The target was the tRNA threonylcarbamoyladenosine biosynthesis protein TsaE from a Chloroflexota bacterium, possibly a single domain of it.

Target sequence: MRLGALLKPGMVIGLIGDLGAGKTTFVQGIAAGWGALDPVTSPTFILLNVYRRPDGQNLYHLDAYRLQSPNEAWDLDLPTAWDSGPLVVEWADRIADVLPPDRLDIHLTWLDDWKRHLLFEARGPESLRLLRRFHKSTVGT

Starting minibinder: SEALELEFNIKLEKHPGSVTAYVDVRLIDANTGEILLERDDIKVVILAKSVKEVDVDKVVVYVIDNLN

A model of the two together, with the target as the first chain:
């Protein structure tokens, strides 16, 4: 997914919606577009997943549904992660207070089997530049 | 804040050994309701035995990459 190719260190994407399977599929698309070598899924004892790229950069992935409480997010040191590579957070509304105010939130609504709705909301100047680049890449020239 | 909406309407048609997805897409300025891009009948052919096997979310991800 071309949104992934636009991601740089310091950028945070929040995914918000009730359908967990849809959010994870969207993360896989973002990671593929970013250039991840292999999806790293070791969920048994690791809360923060790391996907690698050939140039040594990392993409970080957190599923906030797996937290026992929102306060656990403070213990993960997420700013260190997003300073070194892009961070994608599923269920981002659960931990909004520990995420940077400048982030791109994507609201996924599955109204029925045949309708999908995505709302892309830029919450600050860097996420707005990201959203504008994504818009331009989607409509072409 | 600025916001964009993407709306997908998907119809599936079964064939022997495959399913064809026909996808209508709208890109919308969420603040004004203006349609910024409109594409109808985007065709995606999926190797599947039945419509139940089609992962619609993967179709959405694919279509996003192929709008231009």
């Amino acid at each position: 997914m071309r949104l992934g190719a636009l991601l740089k260190p310091g950028m945070v994407i929040g995914l918000i919606g009730d359908l967990g399977a849809g959010k994870t599929t969207f993360v896989q698309g973002i990671a593929a577009g970013w250039g991840a070598l292999d999806p790293v899924t070791s969920p048994t004892f690791i809360l923060l997943n790391v996907y690698r790229r050939p140039d040594g950069q990392n993409l970080y992935h957190l599923d906030a549904y797996r937290l026992q409480s929102p306060n656990e997010a403070w213990d993960l040191d997420l700013p260190t992660a997003w300073d070194s590579g892009p961070l994608v957070v599923e269920w981002a509304d659960r931990i909004a207070d520990v995420l940077p105010p400048d982030r791109l939130d994507i609201h996924l609504t599955w109204l029925d089997d045949w309708k999908r709705h995505l709302l892309f909301e830029a919450r600050g100047p860097e996420s707005l530049r990201l959203l504008r680049r994504f818009h331009k890449s989607t409509v072409g020239t | 804040s600025e916001a964009l909406e993407l709306e997908f309407n998907i119809k599936l048609e079964k064939h022997p050994g495959s399913v064809t997805a026909y996808v209508d897409v709208r890109l919308i300025d969420a603040n004004t309701g203006e349609i910024l891009l409109e594409r109808d009948d985007i065709k995606v052919v999926i190797l599947a035995k039945s419509v139940k096997e089609v992962d619609v979310d993967k179709v959405v991800v694919y279509v996003i990459d192929n709008l231009n």

All structures and effects on binding were computed, and none was tested experimentally.

The first step was I10L with L27T. Against the starting design, which served as the reference, predicted binding was about equivalent. Binder Leu10 kept the backbone hydrogen bond to target Trp114 and added side-chain packing, while binder Asp57 lost contact with target Trp110. Binder position 27 only grazed the target with either residue. The reference stayed.

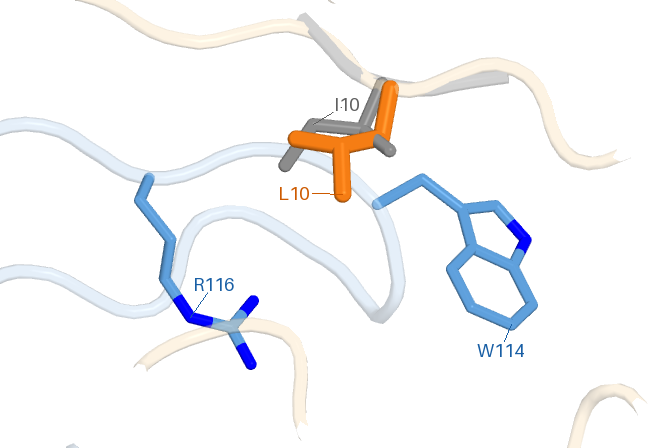
I10L near target Trp114 and Arg116, with the old side chain gray, the new one orange and target residues blue. In every panel, a dashed line is a polar contact in that particular model; the text goes by what most predictions agree on, which may be fewer bonds.

When L4V and I64V were modeled together, the complex was greatly destabilized. In the binder's first strand, Val4 still met target Leu131 but no longer His135. In its helix, Val64 kept target Phe134 but lost Met1 and Phe26. Both shorter side chains probably left hydrophobic surface uncovered, though their shares could not be separated.

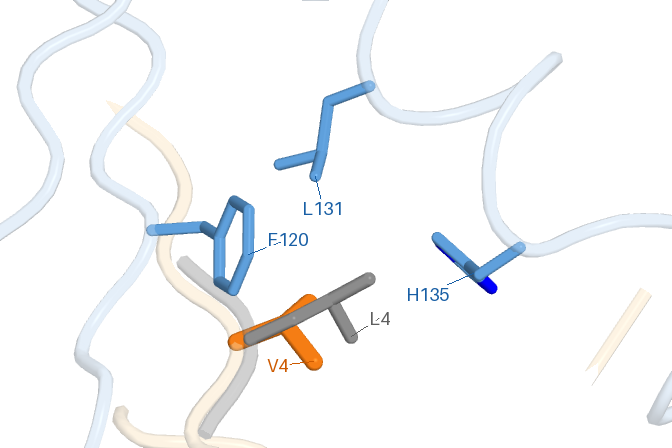
L4V beside target Phe120, Leu131 and His135.

F8W made predicted binding far weaker. Binder Phe8 had packed against target Arg116 and Leu118 and formed a backbone hydrogen bond with Arg116. The tryptophan variant could not be placed reliably, so crowding by the larger ring was only a plausible explanation.

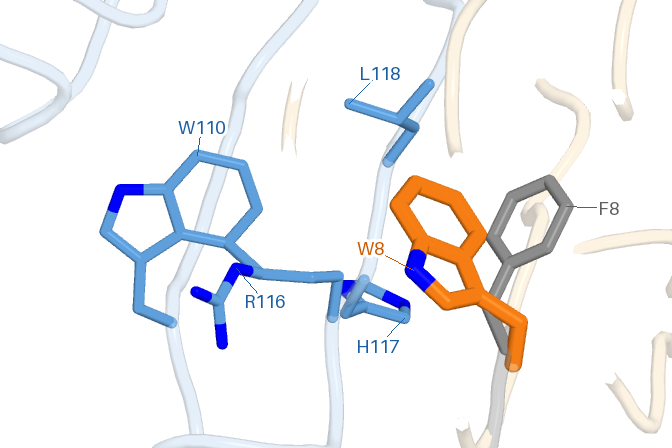
F8W with target Trp110, Arg116, His117 and Leu118.

N9D with V56P, versus the reference: stronger predicted binding. Binder Asn9 had only brushed target Lys115, whereas Asp9 rested against it, offering a complementary charge. Pro56, in the binder helix, kept the contact with target Arg116 and added Trp114, which binder Val54 now also reached. Either replacement could have helped, and both entered the new reference.

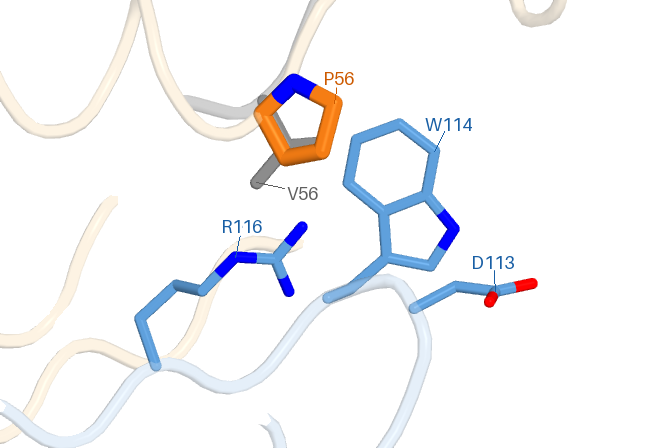
V56P near target Asp113, Trp114 and Arg116.

When L4I and L37D were modeled, the complex was destabilized. Binder Ile4 retained the contacts of leucine, and Asp37, in the third strand, still touched target Val139. Binder Val61 lost target Met1. A carboxylate beside a nonpolar valine may have been costly, but the contacts did not settle the cause.

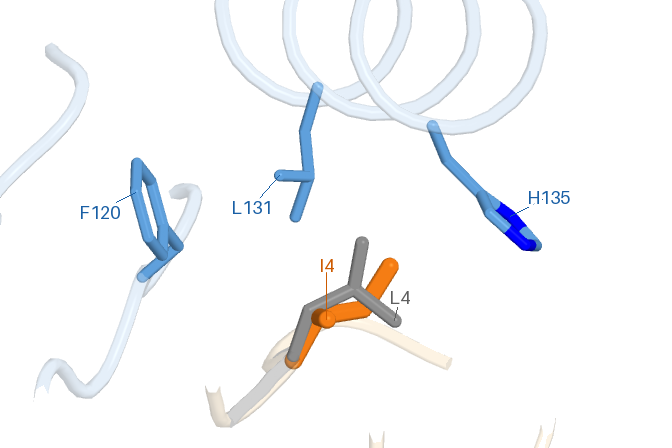
L4I beside target Phe120, Leu131 and His135.

E5Q with F8Y made binding far weaker in the prediction. Binder Glu5 had hydrogen-bonded to target His117 and packed against it and Leu119, while Gln5 made only glancing contact. Binder Tyr8 kept the contacts of phenylalanine, although its hydroxyl may have been poorly accommodated near target Leu118. Neither replacement was kept.

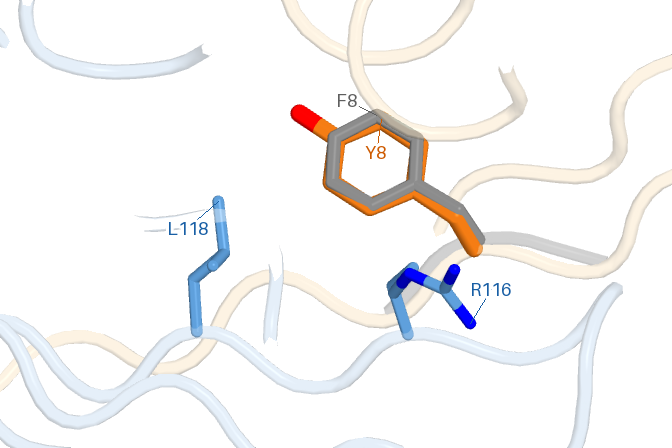
F8Y against target Arg116 and Leu118.

L12K versus the reference: about equivalent in predicted binding. Binder Lys12 lay against target Trp114 as leucine had, presumably using the hydrocarbon part of its side chain. The position tolerated a charge, but the reference kept Leu12.

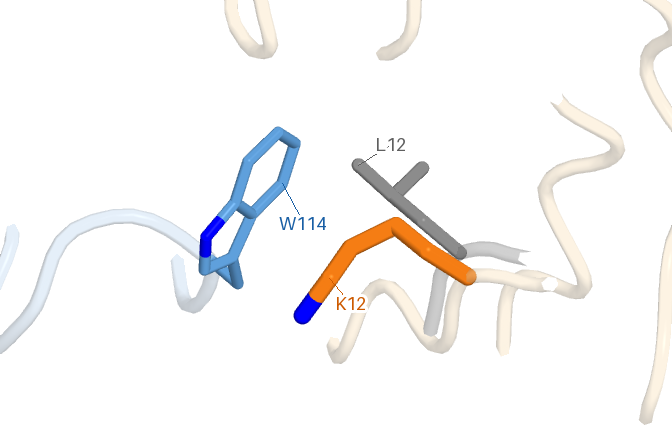
L12K beside target Trp114.

When L6M was modeled, the stability of the complex was essentially unaffected. Binder Met6 preserved the backbone hydrogen bond to target Leu118 and the packing against Phe120, and extended to Phe134. Meanwhile, binder Glu5 lost its hydrogen bond to target His117. The longer reach brought no net gain, and Leu6 stayed.

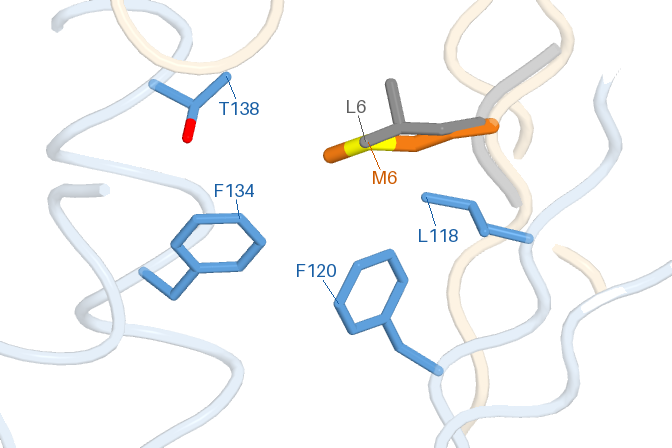
L6M among target Leu118, Phe120, Phe134 and Thr138.

E5Y with V61A made predicted binding much weaker. Binder Tyr5 reproduced the contacts of glutamate with target His117 and Leu119. Binder Val61 had packed against target Met1, Thr25 and Phe26, but Ala61 scarcely reached Thr25. Lost packing beneath the binder helix was the likelier cause, though it was not isolated.

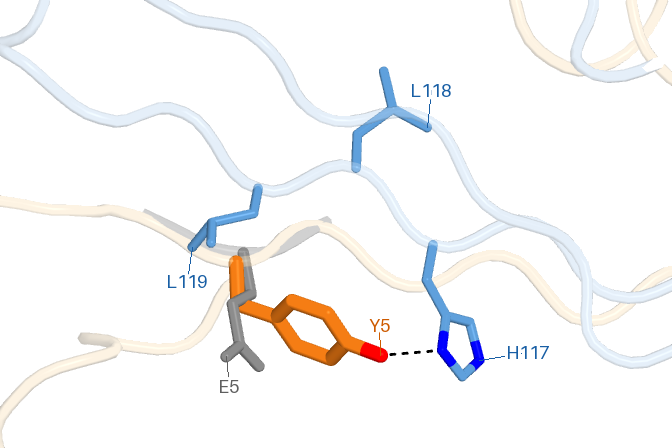
E5Y near target His117, Leu118 and Leu119.

I10Y with A30L, versus the reference: weaker predicted binding. Binder Tyr10 added contact with target Arg116, and Leu30, in a binder loop, packed against target Leu119. However, binder Val54 and Pro56 both lost target Trp114, suggesting that the bulky ring displaced useful neighbors.

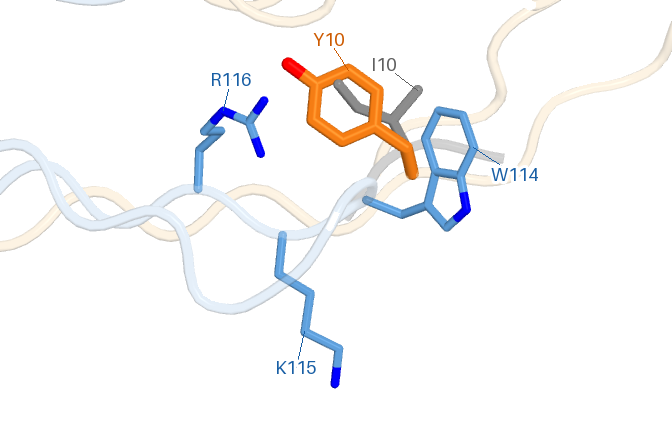
I10Y with target Trp114, Lys115 and Arg116.

When E5P and P56V were modeled, the complex was destabilized. Binder Pro5 kept target Leu119 but lost His117, and nearby Leu6 and Phe8 each shed some packing. The restored binder Val56 touched the same target residues as proline. Proline lacks an amide hydrogen and fits poorly within strands, so it may have distorted this one, although the reversal at position 56 could also have contributed.

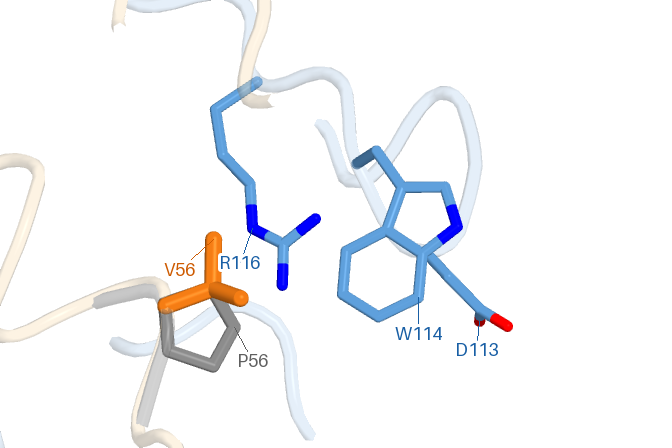
P56V near target Asp113, Trp114 and Arg116.

F8Y with D57Y made predicted binding far weaker. Binder Tyr8 again kept the contacts of phenylalanine. Binder Tyr57 reached target Leu108 but gave up the salt bridge that aspartate had made with target Arg116. That loss was a plausible cost, yet F8Y had now appeared in two strongly unfavorable pairs and was equally suspect.

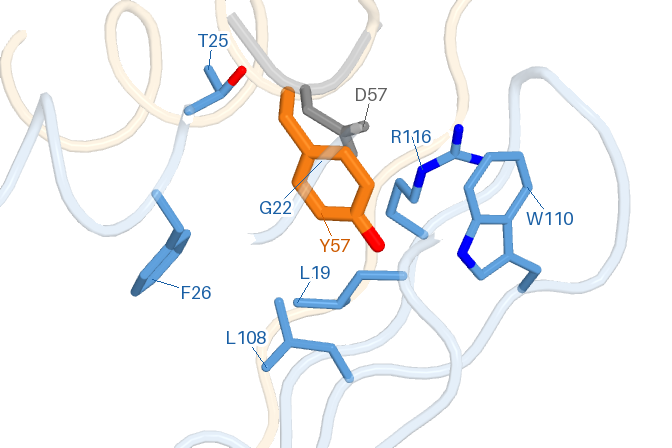
D57Y among target Gly22, Thr25, Leu108 and Arg116.

E2M with L4I, versus the reference: about equivalent by prediction. Binder Met2 traded the salt bridge with target Arg132 for wider packing across Leu131, Arg132 and His135, while binder Ile4 added packing against target Phe120. Isoleucine thus seemed tolerable here, hinting that L37D had caused the earlier decline. The reference was unchanged.

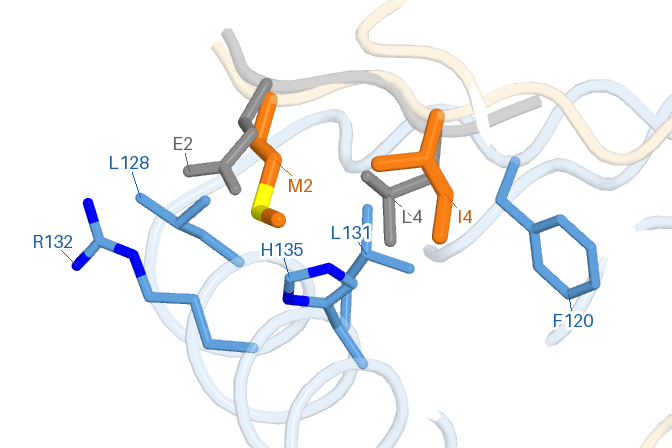
E2M and L4I with target Phe120, Leu128, Leu131, Arg132 and His135.

When V60D and L67K were modeled, the complex was greatly destabilized. Binder Val60 had packed against target Arg116, and binder Leu67 against target Thr138. No trustworthy binding arrangement emerged for the variant. Burying charges where nonpolar side chains had sat was a possible cause, with neither replacement singled out.

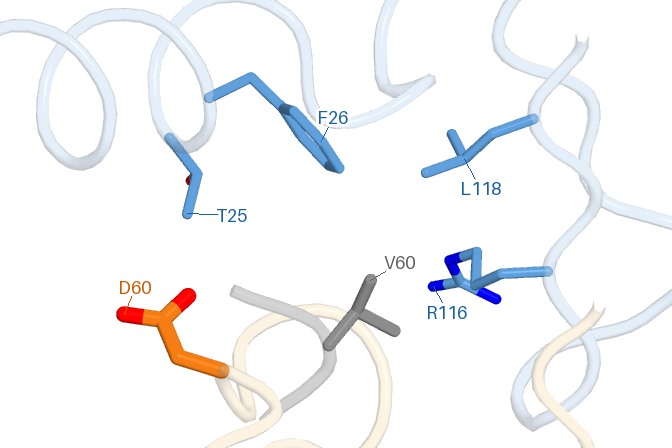
V60D, with the variant overlaid on the earlier design's pose, near target Thr25, Phe26, Arg116 and Leu118.

L4W with L37Y made predicted binding weaker. Binder Trp4 and Tyr37 touched the same target residues as the leucines had, while binder Lys58 lost target Thr25 and Val61 lost target Met1. The larger rings gained no new partners and may have shifted the helix.

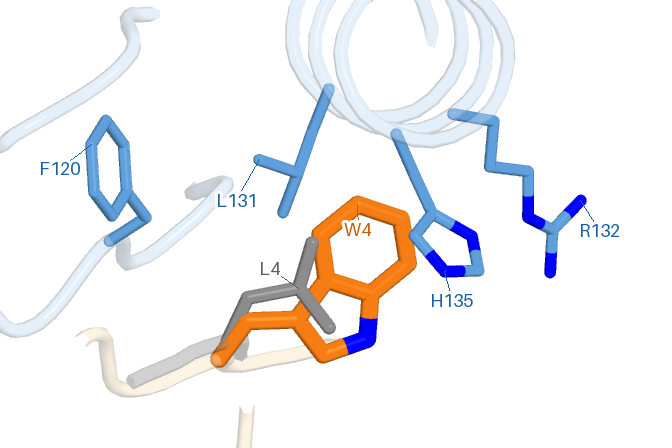
L4W beside target Phe120, Leu131, Arg132 and His135.

L6R with F8W, versus the reference: far weaker predicted binding. Binder Arg6 held no consistent contact and Trp8 only skimmed target Trp114, so the backbone hydrogen bonds to target Leu118 and Arg116 were gone. F8W had already been very damaging alone, leaving the cost of a charge near target Phe120 uncertain.

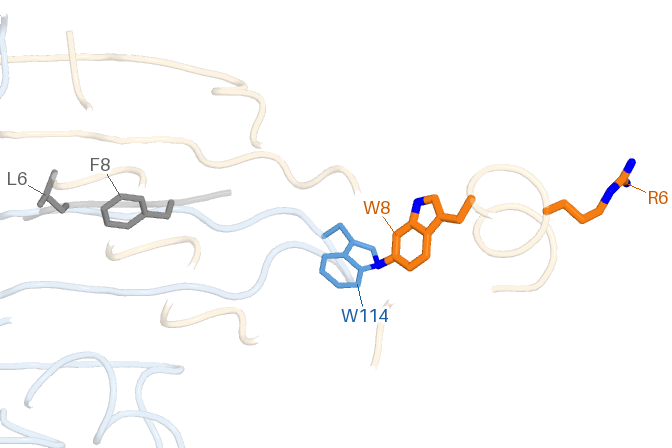
L6R and F8W near target Trp114, with the old binder overlaid on the new pose.

When E5S and V61I were modeled, the complex was stabilized. Binder Ser5 kept the hydrogen bond to target His117 while giving up Leu119. Binder Ile61 packed against target Thr25 and Phe26 and newly reached Gly29, though Met1 dropped out in this model. Better filling of the space over that glycine would fit the earlier result with alanine, but both replacements had come in pairs. This design became the reference.

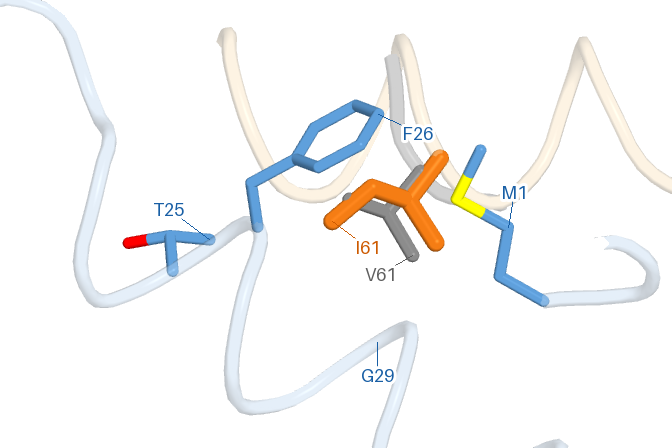
V61I among target Met1, Thr25, Phe26 and Gly29.

V44K made predicted binding stronger. Neither valine nor lysine at this position, in the binder's fourth strand, made lasting contact with the target, and binder Asp65 lost a hydrogen bond to the backbone of target Met1. The contacts did not explain the gain. Lys44 was carried into the reference.

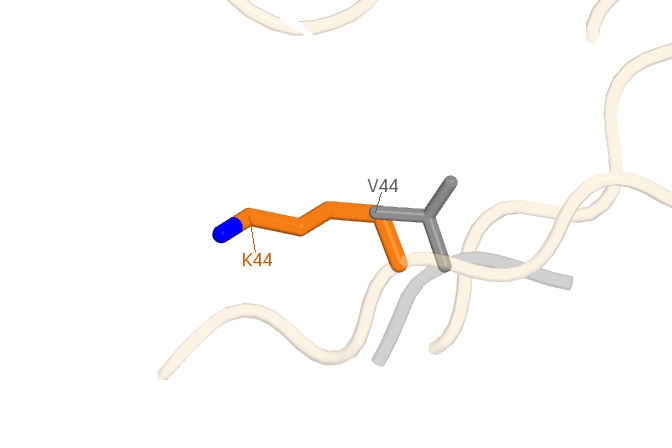
V44K, with no target residue close enough to be drawn.

L4A versus the reference: weaker predicted binding. Binder Ala4 kept the backbone hydrogen bond to target Phe120 but lost the packing against Leu131 and His135. As a lone replacement, it indicated that this side chain mattered beyond the strand pairing, and Leu4 was retained.

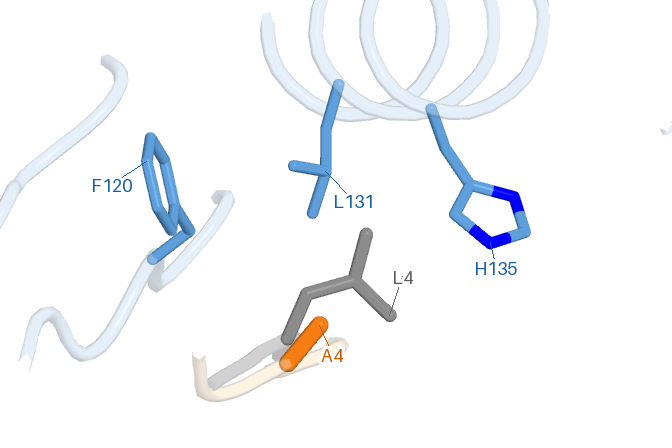
L4A beside target Phe120, Leu131 and His135.

The best design overall carried E5S, N9D, V44K, V56P and V61I. It was predicted to bind far better than the start, with a confidently modeled interface.

Final minibinder: SEALSLEFDIKLEKHPGSVTAYVDVRLIDANTGEILLERDDIKKVILAKSVKEVDPDKVVIYVIDNLN

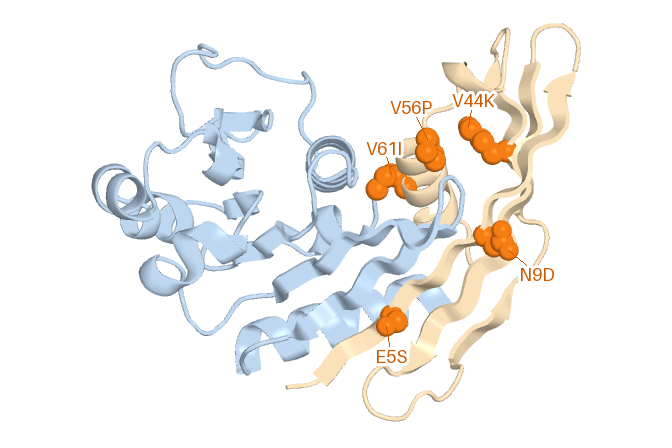
The whole final complex, with the target pale blue, the binder pale orange and the side chains that differ from the start as orange spheres.

The predictions favored a binder strand paired along the target's strand edge, with backbone hydrogen bonds from binder positions 2, 4, 6, 8 and 10 to target Ala122, Phe120, Leu118, Arg116 and Trp114. On that strand, they favored a medium aliphatic side chain at 4, leucine or methionine at 6, phenylalanine at 8 and isoleucine or leucine at 10. Binder Ser5 offered a hydrogen bond to target His117, and Asp9 formed a salt bridge with target Lys115 in the final model. Positions 2 and 12 appeared more permissive.

In the binder helix, the predictions favored Pro56 against target Trp114, Asp57 paired with target Arg116, nonpolar Val60, and isoleucines at 61 and 64 covering target Met1 and Phe26. Away from the interface, they preferred lysine at 44 for no evident reason.

They disfavored alanine at binder position 4 and tryptophan at 8. Less certainly, because the replacements came in pairs, they disfavored tyrosine at 8, 10 or 57, proline at 5, large rings at 4 or 37, smaller side chains at 61 or 64, and charges at 6, 37, 60 or 67.